# Minibinder substitutions against a putative cytosolic protein from Idiomarinaceae

The target was a putative cytosolic protein from Idiomarinaceae, possibly a single domain of it.

Target sequence: MKKEAILADPASAYAKPSDVLKDQQLTDEEKIDVLERWEYDARELQVATEENMPGQDEDVLEDILKAKSQLQGDNGSDIEGDNKHGS

Starting binder sequence: SELKEIEIEKLRILSLKQKLEKMFSKNPEIIKLIEETLKGLDSANIYEPGFDAKEFVERKARDFREAPEKIKEIRKAQ

Computed backbone of the complex, before any changes:
């Protein structure tokens, strides 16, 4: 139930994109799906407003991309400076 | 299921509609564009037998993808 609301409007479900990473009821695939839908929403709003307008979608885009990178980096990214994953 | 995915897509489009209408609430021309683009989406019963909900929602999504650029053009002309 809440999963549908999250996918429909991620920005209403989370205060910030990094909070998606903390949601233990979502799989990593679901987290990526949420972040990609949030990215799409933010990008569409940014086009309509053109720049950093009220709504702050450009700032959200940076946070979304960081969250996606953390999820995708966990699966064999070139980002190995944090903690090397031996599995 | 396929209908669940279509329902989610409808809800996503309506969520974006709401955000855009809130953002441009004082601009009747932009509101009119959004309402005309998504006409019938909110009232559509995607579970109605014989209704091609996938085609309907995908067509609305396609038309709505052009709305941000059209909004920008409206703002530019004002």
């Amino acid at each position: 139930m809440k999963k549908e609301a999250i996918l429909a409007d991620p920005a209403s479900a989370y205060a910030k994109p990094s909070d998606v990473l903390k949601d233990q009821q979502l799989t990593d695939e679901e987290k990526i799906d949420v972040l990609e839908r949030w990215e799409y929403d933010a990008r569409e709003l940014q086009v309509a407003t053109e720049e950093n307008m009220p709504g702050q979608d450009e700032d959200v885009l940076e946070d979304i991309l960081k969250a996606k990178s953390q999820l995708q980096g966990d699966n064999g990214s070139d980002i190995e400076g944090d903690n090397k994953h031996g599995s | 299921s396929e209908l669940k995915e279509i329902e989610i897509e409808k809800l996503r489009i309506l969520s974006l509609k709401q955000k855009l209408e809130k953002m441009f609430s004082k601009n009747p021309e932009i509101i009119k564009l959004i309402e005309e683009t998504l006409k019938g989406l909110d009232s559509a019963n995607i579970y109605e037998p014989g209704f091609d909900a996938k085609e309907f929602v995908e067509r609305k999504a396609r038309d709505f993808r052009e709305a941000p650029e059209k909004i920008k053009e409206i703002r530019k002309a004002q």

All structures and effects on binding here were computed predictions, and none was measured.

## Lysine 19 to arginine

Judged against the starting design, this variant's predicted hold on the target was looser. Lys19, in the binder's first helix, had formed a salt bridge with target Asp9 and rested against target Leu45. Arginine kept the charge, yet no reliable complex emerged, so its broader tip may have fitted poorly in this setting.

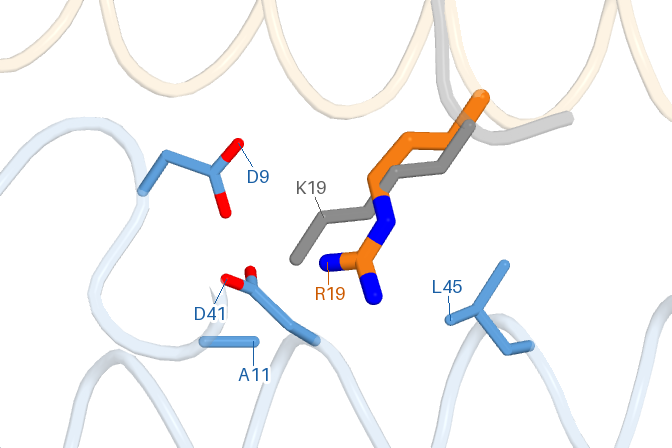
Lysine 19 to arginine near target Asp9, Ala11, Asp41 and Leu45, with the old side chain gray, the new one orange and target residues blue. Each close-up shows one of several predicted models, with close polar atoms joined by dashes; the text follows the consensus of the predictions, so the two can differ.

## Alanine 44 to valine

With this substitution, affinity was expected to stay put. Position 44 lay in a binder loop, where neither side chain made lasting contact with the target.

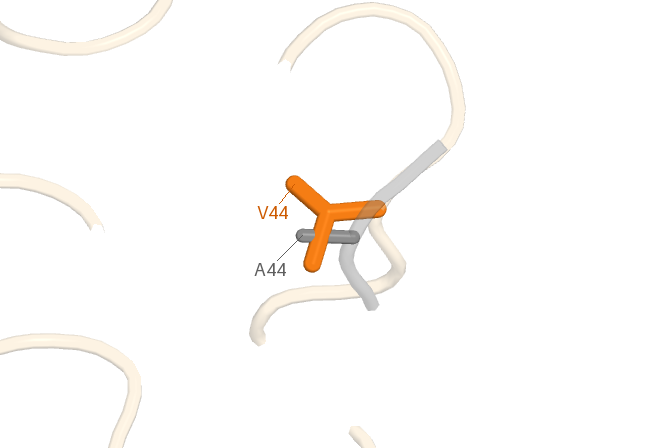
Alanine 44 to valine, with no target residue near enough to draw.

## Leucine 20 to methionine and glutamate 69 to tyrosine

The predicted affinity was essentially unaltered. Binder Met20 kept leucine's contact with target Leu45 and also reached target Glu44, while Tyr69, in the binder's third helix, lay against target Val47 as glutamate had. Both apparently filled the existing roles without improving on them.

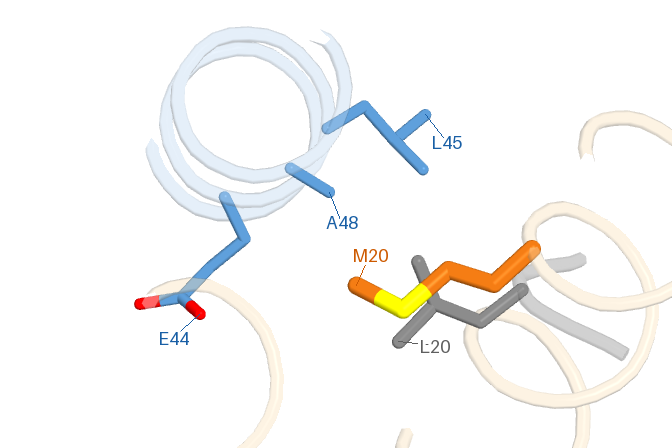
Leucine 20 to methionine beside target Glu44, Leu45 and Ala48.

## Glutamate 7 to glutamine, lysine 72 to proline and arginine 75 to lysine

This design's modelled grip was weaker than the working design's, and its placement was uncertain. Removing binder Glu7's charge should have eased repulsion from target Glu4. However, binder Lys72 had leaned on target Glu50, and Arg75 had hydrogen-bonded to the backbone of target Ala48 and Thr49. Proline may have disrupted the third helix, and lysine offers fewer hydrogen-bond donors than arginine.

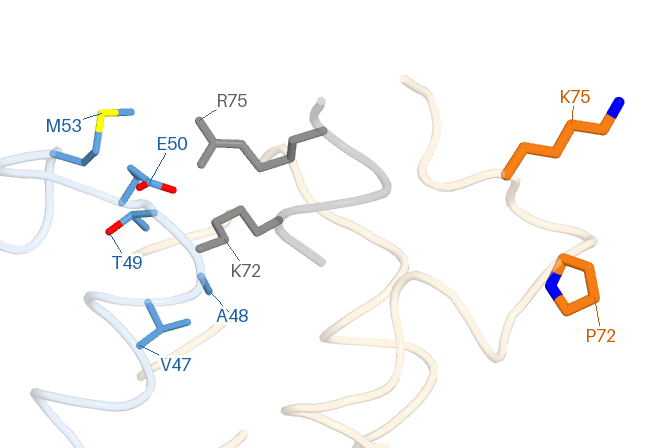
Arginine 75 to lysine and lysine 72 to proline, overlaid on the earlier pose near target Ala48, Thr49 and Glu50.

## Glutamate 9 to valine, phenylalanine 24 to leucine and proline 68 to arginine

Given these substitutions, affinity was predicted to decrease, and no dependable binding arrangement was found. Binder Glu9 had only grazed target Arg37, but Phe24 had covered target Ala48, and Pro68 had sat against target Glu44, Val47 and Ala48. Shrinking one side chain and adding a charged one at this largely nonpolar patch could explain the loss.

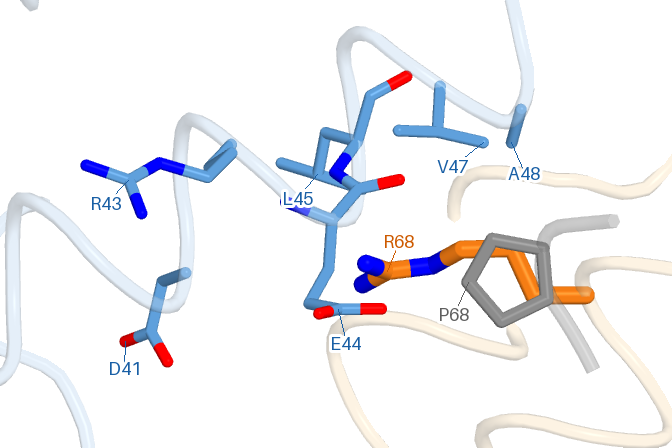
Proline 68 to arginine, overlaid on the earlier pose near target Glu44, Val47 and Ala48.

## Lysine 19 to leucine and glutamate 69 to tryptophan

Computed affinity was compromised, and the complex was poorly defined. Leucine could not reproduce binder Lys19's salt bridge with target Asp9, while tryptophan brought a large ring to the position facing target Val47. Either could have been responsible.

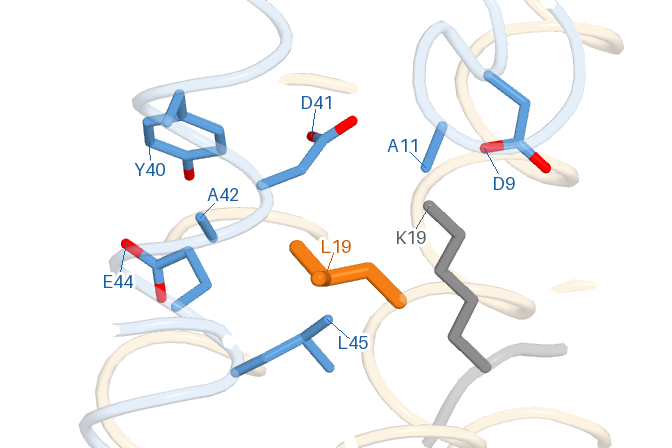
Lysine 19 to leucine, overlaid on the earlier pose near target Asp9, Asp41 and Leu45.

## Lysine 4 to glutamine and arginine 12 to lysine

Against the working design, the predicted hold was looser, with no trustworthy placement. Binder Lys4 had merely brushed target Glu4, whereas Arg12 had paired with target Asp41 and packed against Leu7, Ala8 and Arg37. That made the loss of arginine's flat, hydrogen-bonding head the likelier cause, although it was not tested alone.

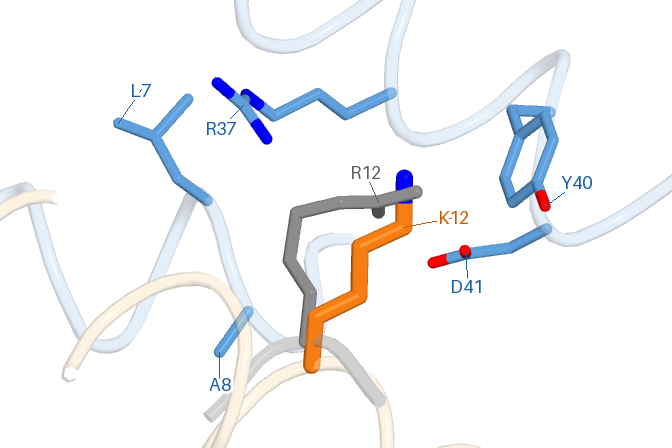
Arginine 12 to lysine among target Leu7, Ala8, Arg37, Tyr40 and Asp41.

## Arginine 65 to tryptophan and glutamate 69 to tyrosine

With this pair, affinity was expected to remain about the same. Binder Arg65 had skimmed target Tyr40 and Glu44, and tryptophan settled against Tyr40. Binder Tyr69 again kept the contact with target Val47. Extra aromatic surface here seemed to add little.

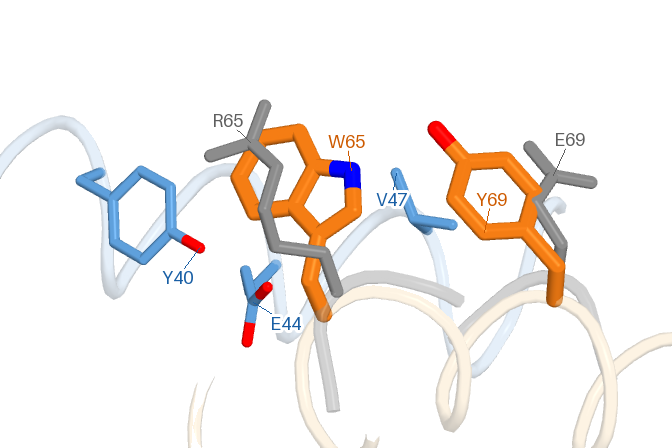
Arginine 65 to tryptophan and glutamate 69 to tyrosine facing target Tyr40, Glu44 and Val47.

## Isoleucine 8 to serine

Predicted affinity was compromised. Ile8, in the binder's first helix, had packed against target Glu4 and Leu7. Small, polar serine gave no convincing complex, suggesting that this end of the interface needed nonpolar bulk.

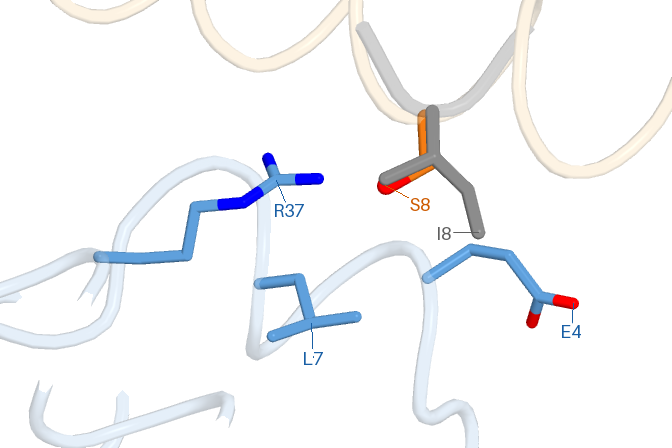
Isoleucine 8 to serine near target Glu4, Leu7 and Arg37.

## Isoleucine 34 to leucine and proline 68 to leucine

This variant's predicted hold was far firmer, and it became the working design. Position 34, in the binder's second helix, had no persistent target contact before or after. Binder Leu68 met the same target residues as proline, Glu44, Val47 and Ala48, but may have covered them better and steadied the third helix. Binder Arg12 also moved away from the like-charged target Arg37 and gained a salt bridge with target Glu44. Neither substitution was tested separately.

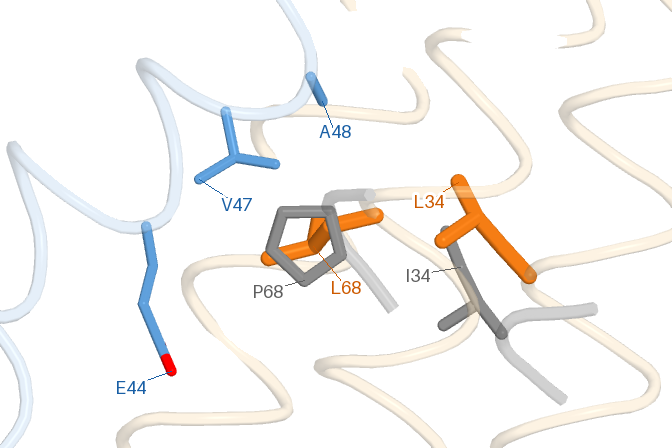
Proline 68 to leucine and isoleucine 34 to leucine, with target Glu44, Val47 and Ala48.

## Arginine 12 to glutamate, methionine 23 to glutamine and phenylalanine 24 to histidine

With these substitutions, affinity was predicted to fall sharply, and the binder found no clear position. Glutamate put a negative charge where binder Arg12 had bridged target Asp41 and Glu44, probably turning attraction into repulsion. Binder Met23 and Phe24, both resting on target Thr49, became more polar at the same time.

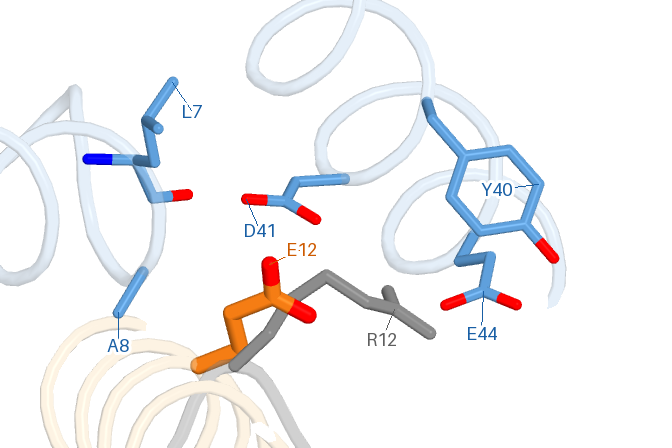
Arginine 12 to glutamate, overlaid on the earlier pose near target Tyr40, Asp41 and Glu44.

## Lysine 10 to histidine

Computed affinity improved, and His10 was carried forward. Neither residue at this first-helix position consistently touched the target, and binder Leu68 lost its contact with target Ala48. The contacts did not explain the gain.

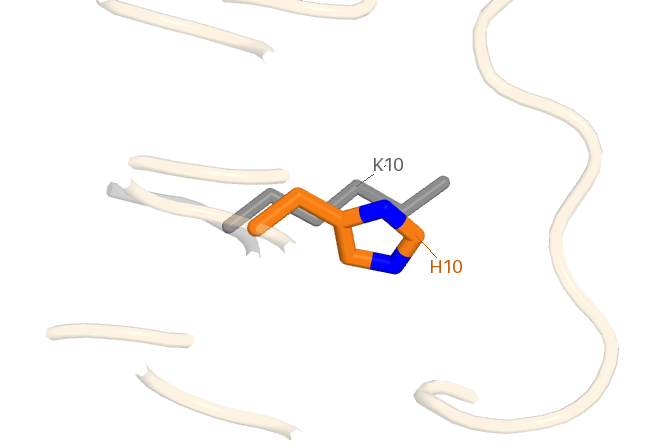
Lysine 10 to histidine, with no target residue near enough to draw.

## Alanine 61 to isoleucine

Relative to the working design, the modelled hold was far looser. Ala61, in the binder's third helix, had stayed clear of the target, and isoleucine only just reached target Tyr40. Binder Arg12 stopped packing against Tyr40 and Asp41 and shifted toward target Leu7, while binder Ile8 left target Ala8. The branched side chain may have displaced these contacts, a cost that a new salt bridge from binder Glu9 to target Arg37 did not offset.

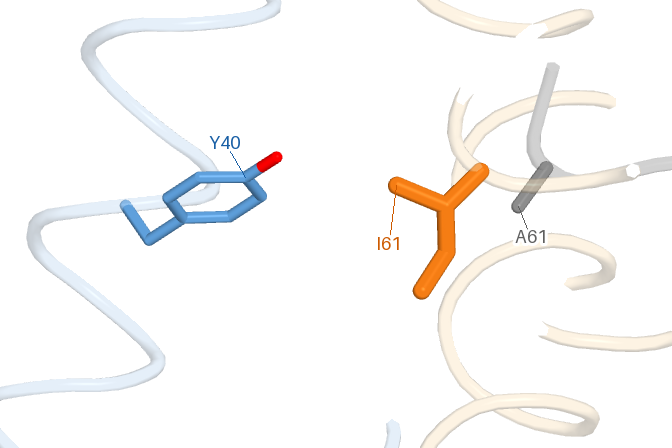
Alanine 61 to isoleucine beside target Tyr40.

## Leucine 16 to alanine, phenylalanine 24 to methionine and isoleucine 71 to arginine

Affinity was expected to drop steeply with this combination, which yielded no reliable complex. Binder Leu16 had packed against target Asp41 and Leu45, while Phe24 and Ile71 had both met target Ala48. Alanine probably left a gap, and arginine brought charge to a nonpolar contact, but their individual effects were unresolved.

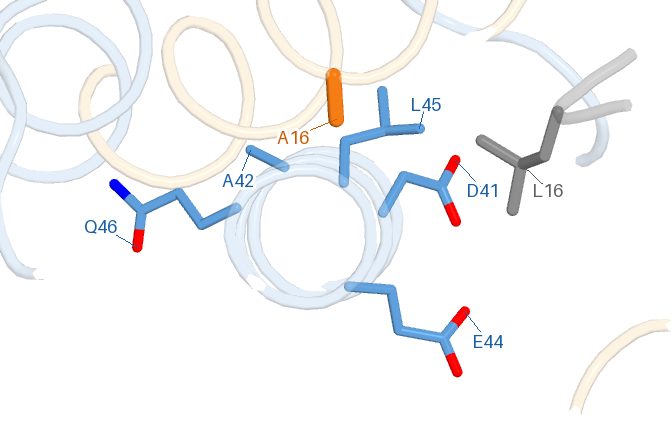
Leucine 16 to alanine, overlaid on the earlier pose near target Asp41, Glu44 and Leu45.

## Arginine 12 to lysine, arginine 65 to glutamine and lysine 76 to glutamate

Predicted affinity was severely compromised. Binder Lys12 kept arginine's packing against target Ala8, Tyr40 and Asp41, but lost the salt bridges to Asp41 and Glu44 and sat near the positive Arg37. Binder Gln65 gained hydrogen bonds to target Tyr40 and Glu44, while Glu76 gave up lysine's faint contact with target Glu50. The lost salt bridges seemed the likeliest cause, implying that positive charge alone was insufficient at position 12.

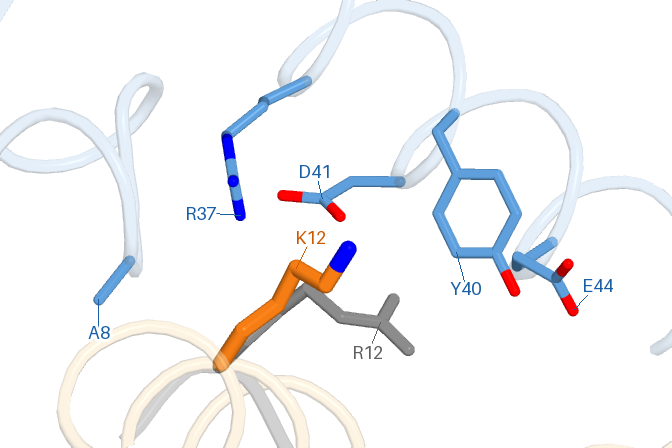
Arginine 12 to lysine among target Ala8, Arg37, Tyr40, Asp41 and Glu44.

## Lysine 4 to histidine and arginine 75 to lysine

This variant's computed hold was looser than the working design's. Binder Lys4 had by now formed a salt bridge with target Glu4, which histidine replaced with a hydrogen bond. Binder Lys75 still bonded to the backbone of target Ala48 but lost arginine's hydrogen bond and packing with Thr49. Both ends of the interface may therefore have weakened.

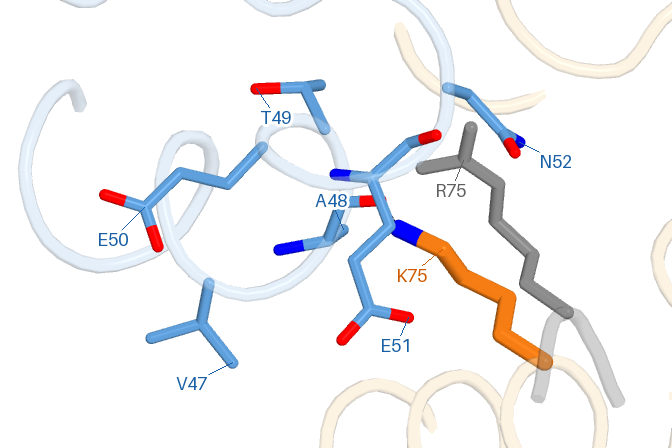
Arginine 75 to lysine near target Ala48, Thr49 and Glu50.

## Leucine 68 to phenylalanine and lysine 72 to arginine

With this pair, affinity was predicted to decrease greatly, and the binding arrangement became uncertain. Binder Leu68 had fitted against target Glu44 and Val47, whereas Lys72 had only grazed target Val47 and Glu50. A rigid ring too large for leucine's place was a plausible explanation, though not an isolated one.

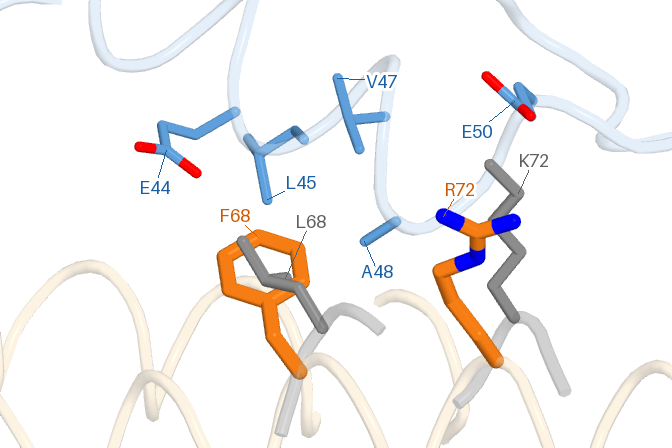
Leucine 68 to phenylalanine and lysine 72 to arginine near target Glu44, Val47, Ala48 and Glu50.

## Isoleucine 13 to leucine, lysine 19 to arginine and glutamate 21 to isoleucine

Predicted affinity improved, and all three first-helix substitutions entered the working design. Binder positions 13 and 21 had no sustained target contact in either form. Arg19 gave up lysine's salt bridge with target Asp9 and only lightly touched target Ala11, Leu45 and Asp57, so the contacts did not account for the gain. Arginine alone had fared worse in the starting design, so its effect may have depended on the other substitutions, or been outweighed by them.

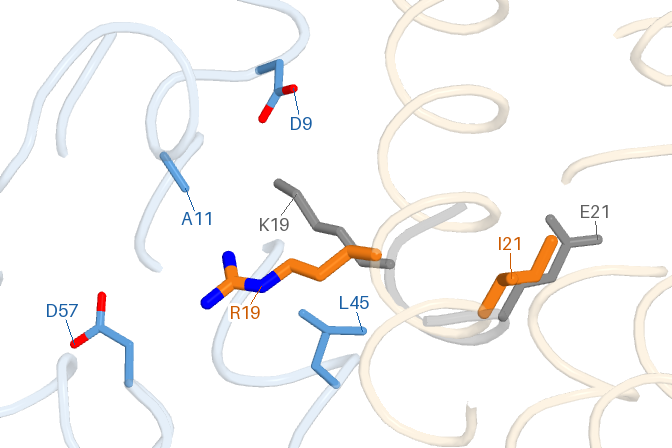
Lysine 19 to arginine and glutamate 21 to isoleucine, with target Asp9, Ala11, Leu45 and Asp57.

## Serine 15 to alanine, alanine 61 to serine and glutamate 69 to leucine

Against the working design, the predicted hold was neither firmer nor looser, and nothing was carried forward. Binder Ala15 lost serine's hydrogen bond to target Asp9 but still packed there, suggesting that the bond was dispensable. Binder Ser61 stayed off the target, and Leu69, like glutamate, only skimmed target Val47.

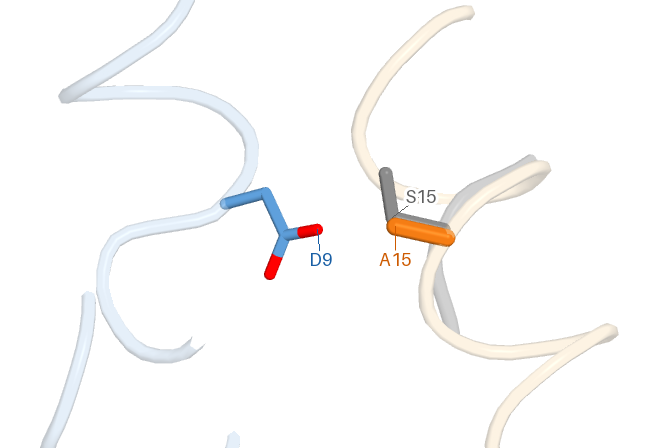
Serine 15 to alanine beside target Asp9.

## The final design and what the predictions favored

The best design arose from isoleucine 13 to leucine, lysine 19 to arginine and glutamate 21 to isoleucine, added to the earlier His10, Leu34 and Leu68. It was predicted to bind far better than the starting design, with a confidently modelled interface.

Final binder sequence: SELKEIEIEHLRLLSLKQRLIKMFSKNPEIIKLLEETLKGLDSANIYEPGFDAKEFVERKARDFREALEKIKEIRKAQ

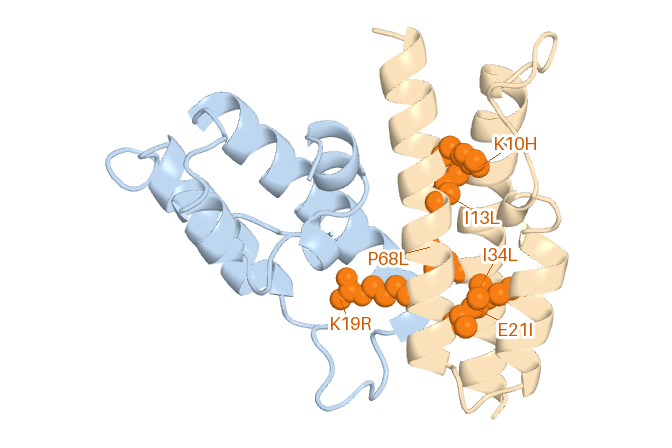
The final complex, with the target pale blue, the binder pale orange and side chains that differ from the start as orange spheres.

The predictions favored a binder that gripped the target with its first and third helices. Binder Arg12 appeared central, bridging target Asp41 and Glu44 while packing against Ala8 and Tyr40. Around it, binder Lys4 paired with target Glu4, Glu5 with target Arg37 and Arg65 with target Glu44, and binder Arg75 hydrogen-bonded to the backbone of target Ala48.

Nonpolar side chains supplied most of the rest: binder Ile8 against target Leu7 and Ala8, Leu16 and Leu20 against target Leu45, Phe24 against target Thr49, and Leu68 and Ile71 around target Val47 and Ala48. Binder positions 15, 44, 65 and 69 tolerated some change, while position 19 gave mixed results.

The predictions argued most directly against serine at binder position 8 and a bulky residue at 61. From combined substitutions, they also disfavored replacing Arg12 or Arg75 even with lysine, shrinking Leu16, replacing Phe24, putting proline at 72, an aromatic ring at 68, or charge at 68 or 71.